# Fitting a nanobody to a Roadblock/LAMTOR2 domain

This site on the Roadblock/LAMTOR2 domain-containing protein of Chloroherpeton thalassium mixes greasy and charged side chains across helices, a strand and loops. A binder has to cover the nonpolar surface while leaving the neighbouring polar groups with suitable partners, here using the loops and framework of a 121-residue nanobody. All the complexes are computer models, and the binding outcomes drawn from them are predictions, not measurements.

Target: MLKNFSEAIALLDAHPSVTGVLLLDTEGLILGSSLSNQERSELLAPTYLSLMIDIYKHMNALDEIANQVCLVQSKQLVLIQPIYDIILVVYTEKKELDELQSKIKAAVSILKAIAQPEF

Starting nanobody: EVQLVESGGGLVQAGGSLRLSCAASGRTFSKLIMGWFRQAPGKERTFVARIDPDGGGTYYADSVKGRFTISRDNAKNTVYLQMNSLKPEDTAIYYCAARWGNTYIGPKIYWGQGTQVTVSS

Co-folded model of the target and the binder:
Amino acid sequence: MLKNFSEAIALLDAHPSVTGVLLLDTEGLILGSSLSNQERSELLAPTYLSLMIDIYKHMNALDEIANQVCLVQSKQLVLIQPIYDIILVVYTEKKELDELQSKIKAAVSILKAIAQPEF
Amino acid sequence: EVQLVESGGGLVQAGGSLRLSCAASGRTFSKLIMGWFRQAPGKERTFVARIDPDGGGTYYADSVKGRFTISRDNAKNTVYLQMNSLKPEDTAIYYCAARWGNTYIGPKIYWGQGTQVTVSS
Repeated sequence: MLKNFSEAIALLDAHPSVTGVLLLDTEGLILGSSLSNQERSELLAPTYLSLMIDIYKHMNALDEIANQVCLVQSKQLVLIQPIYDIILVVYTEKKELDELQSKIKAAVSILKAIAQPEF
Repeated sequence: EVQLVESGGGLVQAGGSLRLSCAASGRTFSKLIMGWFRQAPGKERTFVARIDPDGGGTYYADSVKGRFTISRDNAKNTVYLQMNSLKPEDTAIYYCAARWGNTYIGPKIYWGQGTQVTVSS
């Protein structure tokens, strides 16, 4: 049975500022997406994974955890949050971030219940 | 580096109870995912229980669910495994484990030296 991530994606994608949601596994395979351009998503997935690995390694050396990374681009934000063996990527406008973070927290709870790696 | 020291193992009769402790040092304890594994003679080390940081929840292997309880005391930098209704099949070396952060991205697992639990019938 494939894990069903659609509820978490739909919750976030319903937010008016969100322009896309992407879920990756630890090898960069797309677990789910609200993005229409699958070829572009598959091209970007390894980049997001590599970026998070590098950030996490450097923060670990400083005894810190990067719980969420925000890439501020010219027209959008890309929020990247690792959750166990899932990497959540949210594309969003630069508005209403406090409410979006609450929705992300709810989606993270859903994703944690689905993922549930042993260790 | 994280250092983990287990204690509380021993010999116990089937149906009895035992509490294991694991003291952690070296990193901010409240940010560690803590867990217990066990290794029976001649078998591979297997997962027993996990507790996430800051009340993020617990997760148990099916074989111990309802009988074992993992808990943590962040003030004492200690994780516990309360083992009730022990069975001979629970006989193993029990290992404390820790991960830094709440993600696979930092895959290093820190291990303790283990403590022996023997359940006699």

Residues are numbered sequentially along each chain, not by an antibody scheme. At the start, the nanobody's CDR3 lies across the target's Met52 to Ile65 stretch and pairs backbones with Tyr84, while CDR and framework side chains surround the target's last residue, Phe119. Each step makes swaps in the best nanobody so far, called the reference.

## 1. W100Q + T103F + I105V

Versus the starting design, W100Q + T103F + I105V is predicted to bind worse. In the reference CDR3, Trp100 covers the target's Asn60 and Asp63 to Ile65, Thr103 meets Tyr56 and Pro82, and Ile105 rests against Met52, Ile53, Pro82 and Ile87. The variant has no reliable pose, so the loss cannot be traced to any one swap. None is kept.

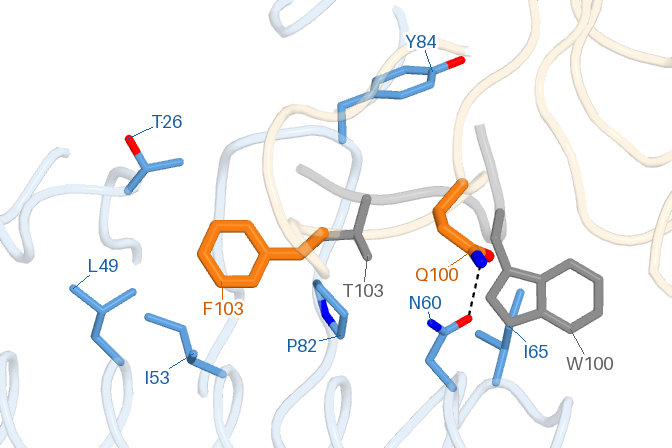
T103F and W100Q near target Ile53, Asn60, Ile65, Pro82 and Tyr84, with old side chains gray, new ones orange and target residues blue. In every panel, a dashed line is a polar contact in that particular model; the text goes by what most predictions agree on, which may be fewer bonds.

## 2. A97R

A97R is predicted to be unfavorable against this target. The nanobody's Ala97, at the base of CDR3, touches the target's Phe119. The arginine variant cannot be placed with confidence, but a long, charged side chain plausibly crowds the space around that ring. Alanine stays.

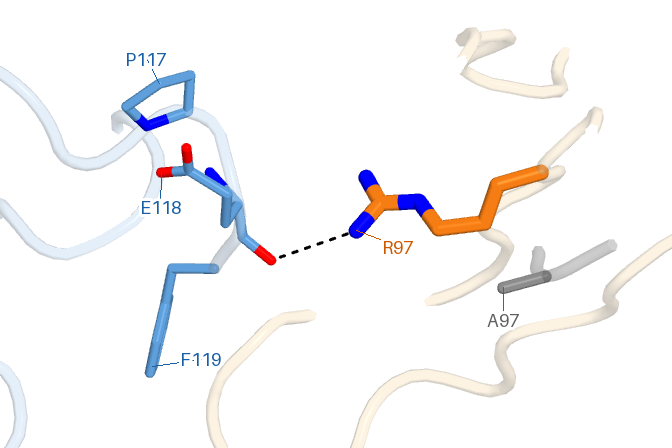
A97R beside target Pro117, Glu118 and Phe119.

## 3. G55D

G55D is a probable improvement in modelled binding. Gly55 in CDR2 has no steady contact, whereas aspartate forms a salt bridge with the target's helical Lys112. That charge pairing likely explains the gain, even though the nanobody's Lys31 loses its bridge to target Glu64. This variant becomes the reference.

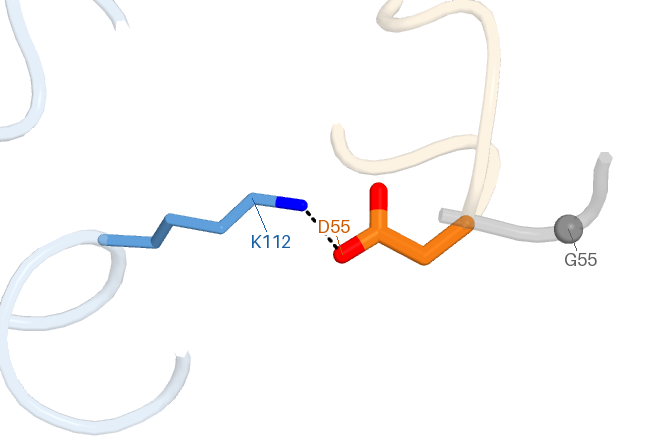
G55D and target Lys112.

## 4. R50E

Versus the reference, R50E is predicted to bind far worse. Arg50 in CDR2 hydrogen-bonds to the backbone of the target's Pro117 and Glu118 and lies against Phe119. No dependable pose emerges for glutamate. It cannot donate those bonds and would put negative charge near backbone carbonyls and the acidic Glu118, a likely source of repulsion. The swap is dropped.

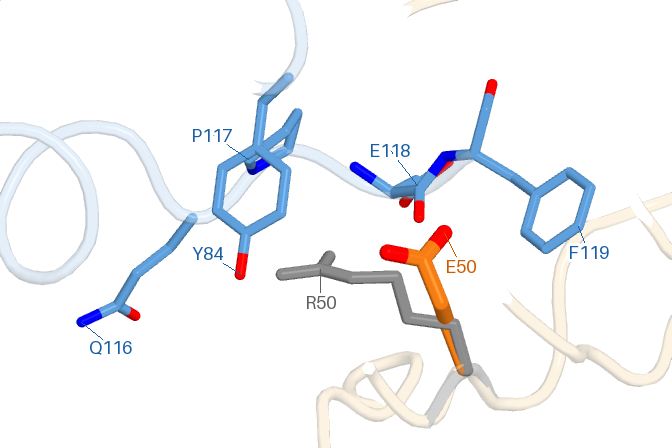
R50E laid onto the earlier design's pose, with target Tyr84 and Gln116 to Phe119.

## 5. G106R

G106R is strongly unfavorable in the predictions. Gly106 in CDR3 makes no lasting contact with the target, and the arginine variant has no trustworthy pose. Positive charge may suit this spot poorly, but there are no contacts to confirm it. The reference is unchanged.

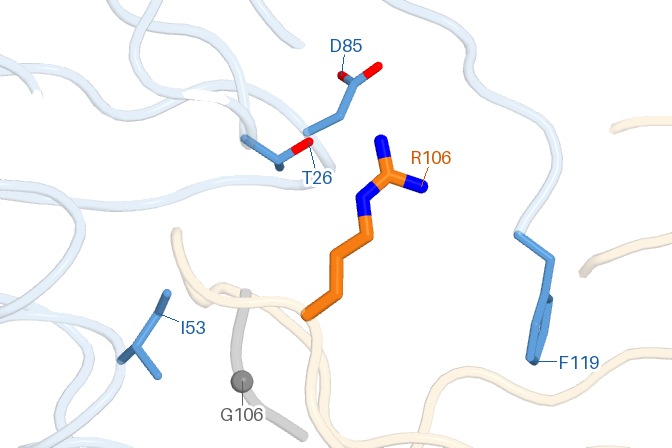
G106R laid onto the earlier design's pose, with target Thr26, Ile53, Asp85 and Phe119.

## 6. G106L

G106L is a probable large improvement in predicted binding. Where glycine offers nothing, leucine settles against Tyr56, Lys57 and Asn60 on the target's helix. The nanobody's Ile105 gives up contact with target Pro82 and Ile87, and its Trp100 regains a hydrogen bond to Asn60.

Leucine probably helps by covering the tyrosine ring and the lysine's hydrocarbon stem. The nearby charge of Lys57 could also explain why arginine fares so differently. G106L is carried forward.

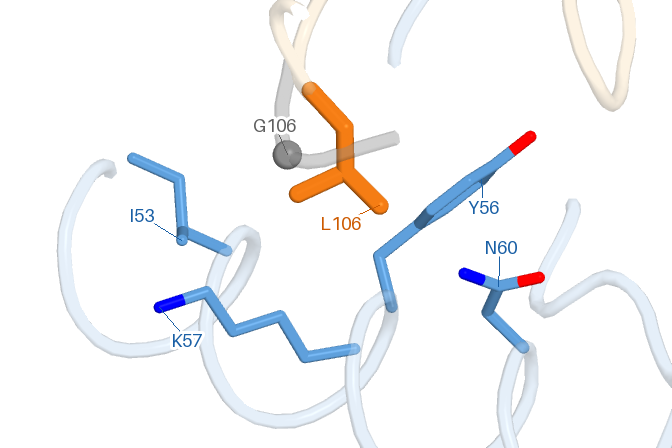
G106L with target Ile53, Tyr56, Lys57 and Asn60.

## 7. R50L

Versus the reference, R50L is expected to bind about equally well. Leucine forfeits arginine's hydrogen bonds to the target's Tyr84, Pro117 and Glu118, but makes nonpolar contact with Pro117 and Phe119. The nanobody's Ile33 and Tyr59 also pick up contact with Tyr84. Packing apparently compensates for the lost bonds, so positive charge is not essential here. With no gain, Arg50 stays.

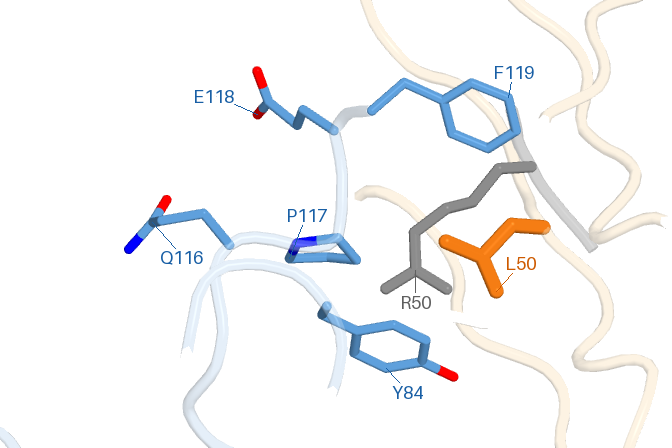
R50L with target Tyr84 and Gln116 to Phe119.

## 8. K31N + I33T + T103F

K31N + I33T + T103F is predicted to be favorable. The two CDR1 swaps keep their partners on the target, Ile65 for position 31 and Phe119 for position 33. In CDR3, Phe103 gives up threonine's hydrogen bond to the Tyr84 backbone but extends beyond Tyr56 and Pro82 to Met52, Ile53 and Ile87.

An aromatic ring suits this hydrophobic patch between helix and strand, though the gain belongs to the set as a whole. T103F also appears in step 1, with other companions and the opposite result, so context matters. All three swaps enter the reference.

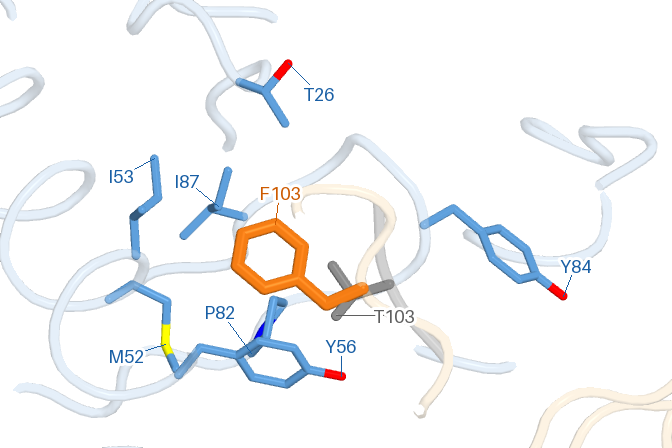
T103F among target Met52, Ile53, Tyr56, Pro82, Tyr84 and Ile87.

## 9. R50I

R50I is a probable impairment to modelled binding. Like leucine, isoleucine touches the target's Pro117 and Phe119 and sheds arginine's hydrogen bonds. Its branch near the backbone may fit less well, but the reference has also changed since step 7, including at position 33. The contacts alone do not explain the difference. Arg50 is retained.

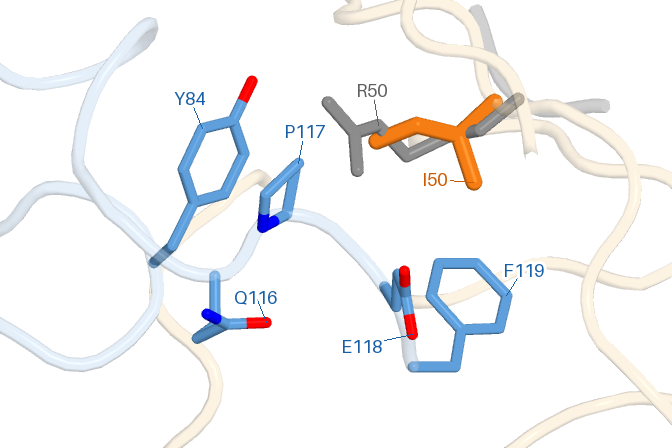
R50I with target Tyr84 and Gln116 to Phe119.

## 10. A98K

Versus the reference, A98K is predicted to bind far worse. Alanine and lysine at this CDR3 position both only graze the target's Phe119, so the contacts leave the loss unexplained. One possibility is that lysine disturbs the nanobody's own packing at the base of the loop. Ala98 stays.

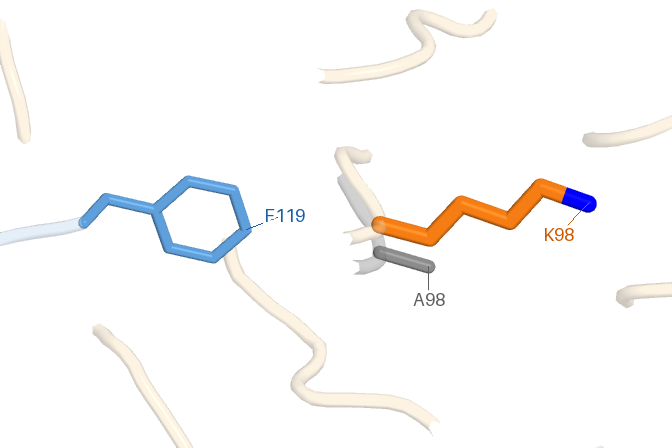
A98K near target Phe119.

## 11. F103L

F103L is computed to be strongly unfavorable. Leucine still reaches the target's Tyr56 and Pro82 but loses Met52, Ile53 and Ile87. The surrounding CDR3 also adjusts, with backbone bonding to target Tyr56 passing from Trp100 to positions 102 and 103. This single swap shows that hydrophobicity alone is not enough: the patch seems to need the ring's breadth. Phe103 is kept.

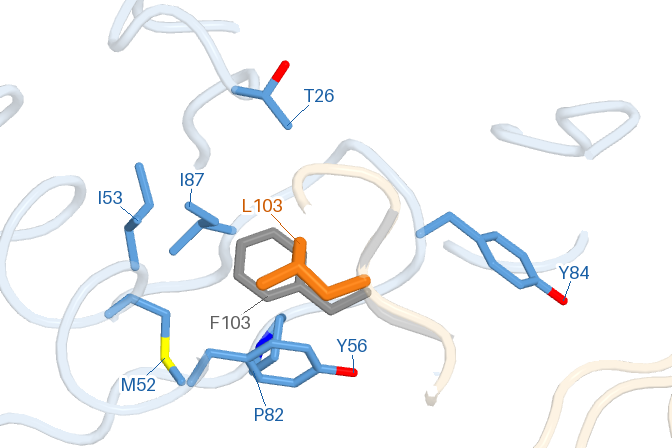
F103L among target Met52, Ile53, Tyr56, Pro82, Tyr84 and Ile87.

## 12. D54G

D54G is a probable wash for predicted binding. Asp54 in CDR2 forms a salt bridge with the target's Lys112, and glycine leaves no steady contact in its place. The nanobody's Asp52 and Asp55 pair with the same lysine, which probably makes this bridge redundant. The reference keeps Asp54.

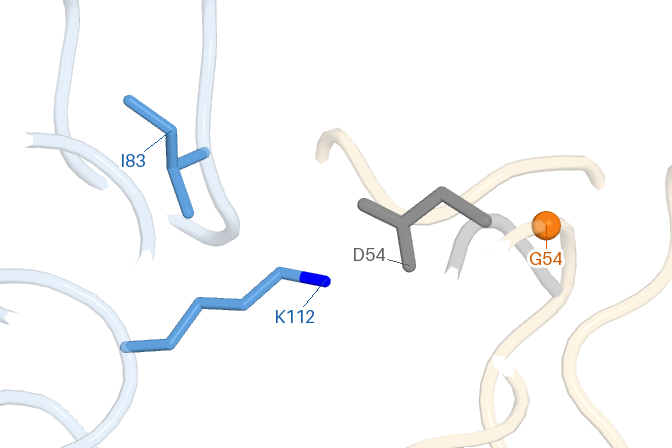
D54G with target Ile83 and Lys112.

## 13. I109T

Versus the reference, I109T is modelled to bind about as well. Threonine, late in CDR3, touches the target's Phe119 just as isoleucine does. A smaller, more polar side chain seems adequate on this side of the ring. The swap is not adopted.

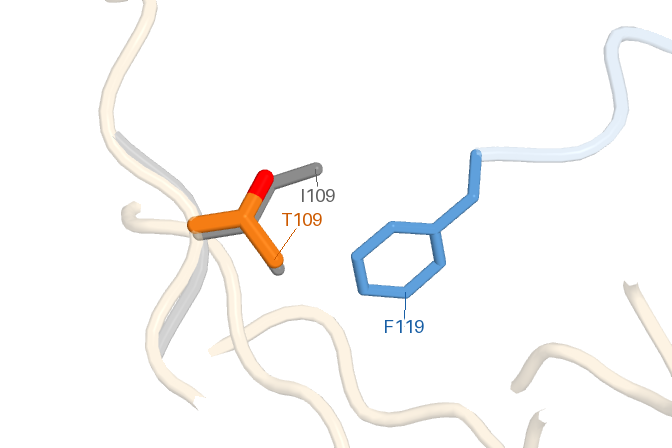
I109T beside target Phe119.

## 14. M34H

M34H has no clear effect on predicted binding. Methionine and histidine at this CDR1 position each make only marginal contact with the target's Phe119, consistent with a minor role at the interface. Met34 remains.

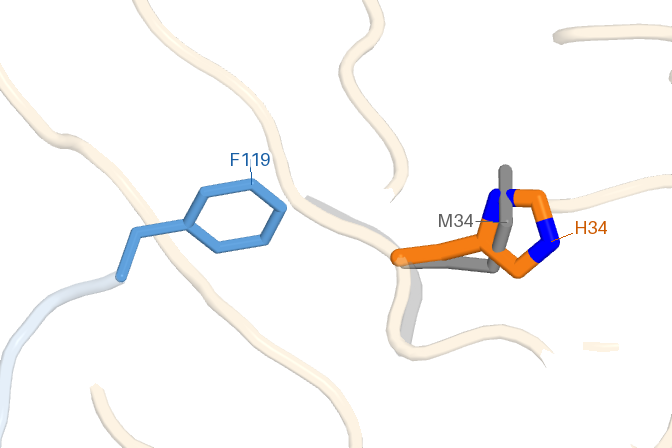
M34H near target Phe119.

## 15. W100H

W100H is a probable wash in the models. Histidine preserves the CDR3 tryptophan's hydrogen bonds to the target's Tyr56, Asn60 and Glu64, along with its contact with Ile65. It loses packing against Asp63 and Glu64, while the nanobody's Arg27 and Thr28 gain contacts with Asp63. A smaller ring that still donates a hydrogen bond appears sufficient. Trp100 stays in the reference.

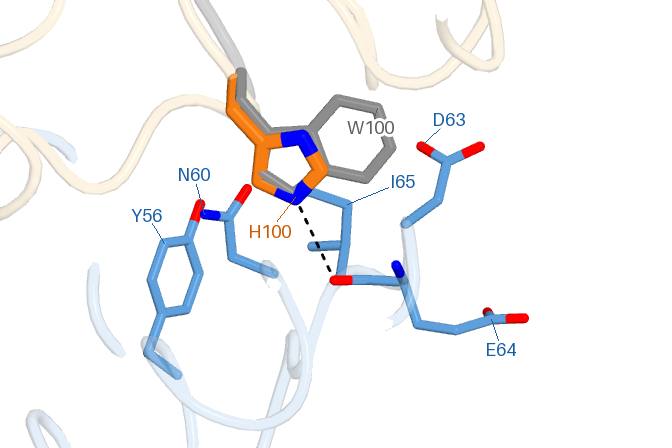
W100H with target Tyr56, Asn60, Asp63, Glu64 and Ile65.

## 16. I109R

Versus the reference, I109R is predicted to bind about equally well. Arginine maintains contact with the target's Phe119 and adds a hydrogen bond to its backbone. That bond may simply replace one to water. Together with step 13, this marks position 109 as tolerant, and isoleucine stays.

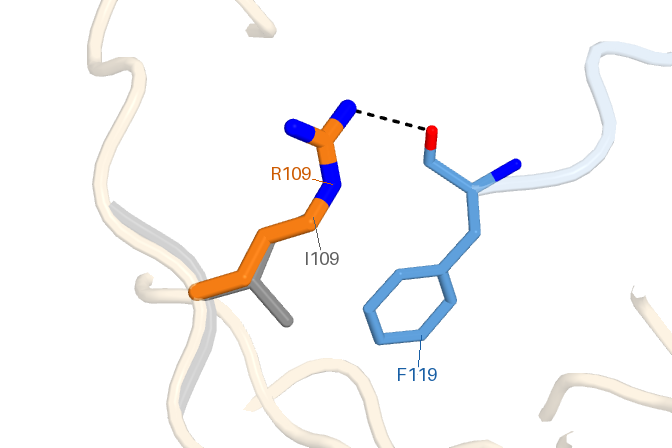
I109R beside target Phe119.

## 17. G101K

G101K is predicted to be highly unfavorable. Gly101 in CDR3 just brushes the target's Tyr56 and Ile65. Lysine presses against Ile65, the pose shifts, and the nanobody's Arg27 loses its hydrogen bonds to target Asn60 and its salt bridge to Asp63. Glycine probably provides clearance or a backbone turn that lysine cannot, and it is retained.

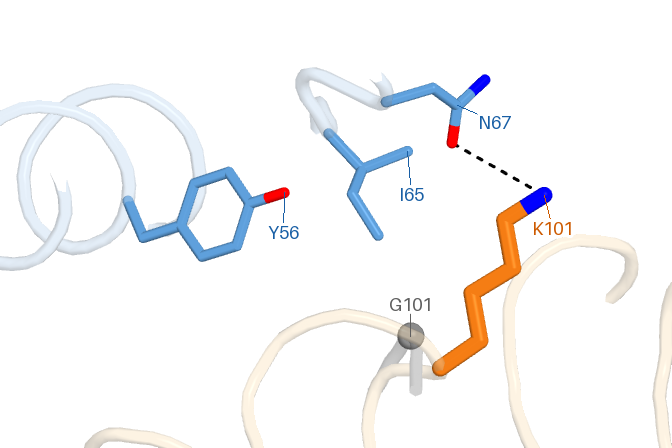
G101K with target Tyr56, Ile65 and Asn67.

## 18. N31I + D52M + Y104W

N31I + D52M + Y104W is a probable large impairment to computed binding. In CDR1, isoleucine adds contact with the target's acidic Asp63 and Glu64. In CDR2, methionine loses aspartate's hydrogen bond to target Tyr84 and its salt bridge to Lys112. In CDR3, tryptophan leaves the tyrosine's place by target Tyr84, Pro117 and Phe119 for Thr26, Leu49, Ile53 and Ile87.

Both Asn102 and position 104 of the nanobody lose their backbone-to-backbone bonds with Tyr84. The new nonpolar contacts probably fail to repay the broken polar network, though no single swap can be blamed. All three are discarded.

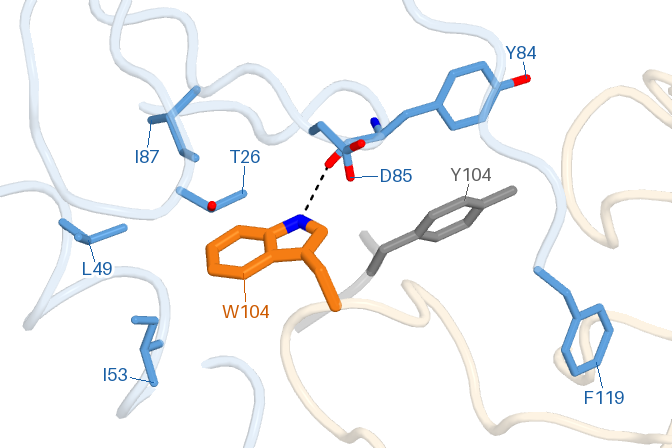
Y104W with target Thr26, Leu49, Ile53, Tyr84, Ile87 and Phe119.

## 19. R27T + Y59N + R99H

Versus the reference, R27T + Y59N + R99H is predicted to bind worse. In CDR1, threonine hydrogen-bonds to the target's Asp63 but lacks arginine's salt bridge and its bonds to Asn60. In CDR2, asparagine trades tyrosine's broad contact with target Gln116 to Glu118 for a hydrogen bond to the Pro117 backbone. In CDR3, histidine still touches target Phe119 but no longer bonds to its backbone. Each shorter side chain gives something up, and their separate costs are unknown. The reference stands.

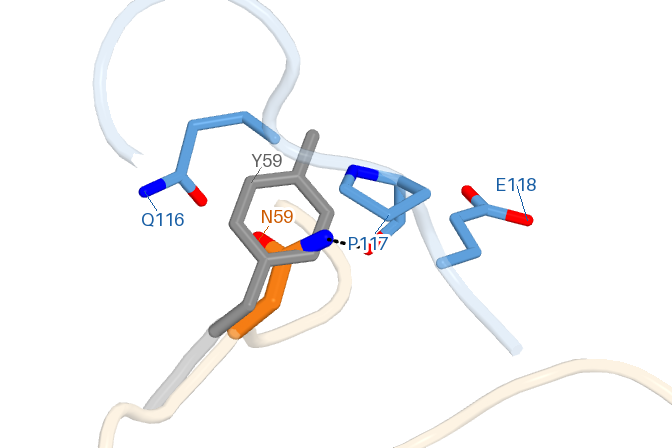
Y59N with target Gln116, Pro117 and Glu118.

## What the target asks of a binder

The best design comes from step 8 and carries K31N + I33T + G55D + T103F + G106L. It has a confidently modelled interface and is predicted to bind far better than the start.

Final nanobody: EVQLVESGGGLVQAGGSLRLSCAASGRTFSNLTMGWFRQAPGKERTFVARIDPDDGGTYYADSVKGRFTISRDNAKNTVYLQMNSLKPEDTAIYYCAARWGNFYILPKIYWGQGTQVTVSS

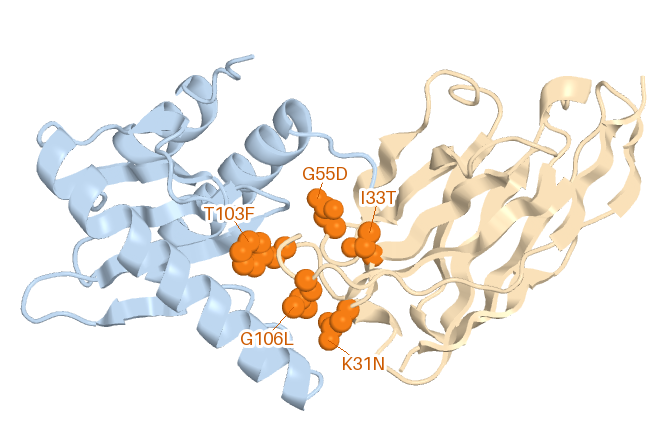
The whole final complex, with the target pale blue, the nanobody pale orange and side chains that differ from the start as orange spheres.

The predictions favor a CDR3 that covers the target's hydrophobic surface with well-fitted side chains: phenylalanine at 103 between the Met52 to Tyr56 helix and the Pro82 strand, and leucine at 106 against Tyr56, Lys57 and Asn60. Nanobody position 100 accepts either tryptophan or histidine. In CDR2, they favor acidic partners for the target's Lys112, notably Asp55, with Asp54 dispensable. Arginine at 50 suits the target's tail, and leucine matches it in one background.

The best model also retains backbone pairing with the target's Tyr84, and the nanobody's Arg27, Asp52, Tyr59 and Arg99, although these residues are tested only in groups. Nanobody positions 34 and 109 tolerate the swaps tried. The predictions argue against glutamate or isoleucine at 50, leucine at 103, arginine at 106, and long basic side chains in place of the small Ala97, Ala98 and Gly101.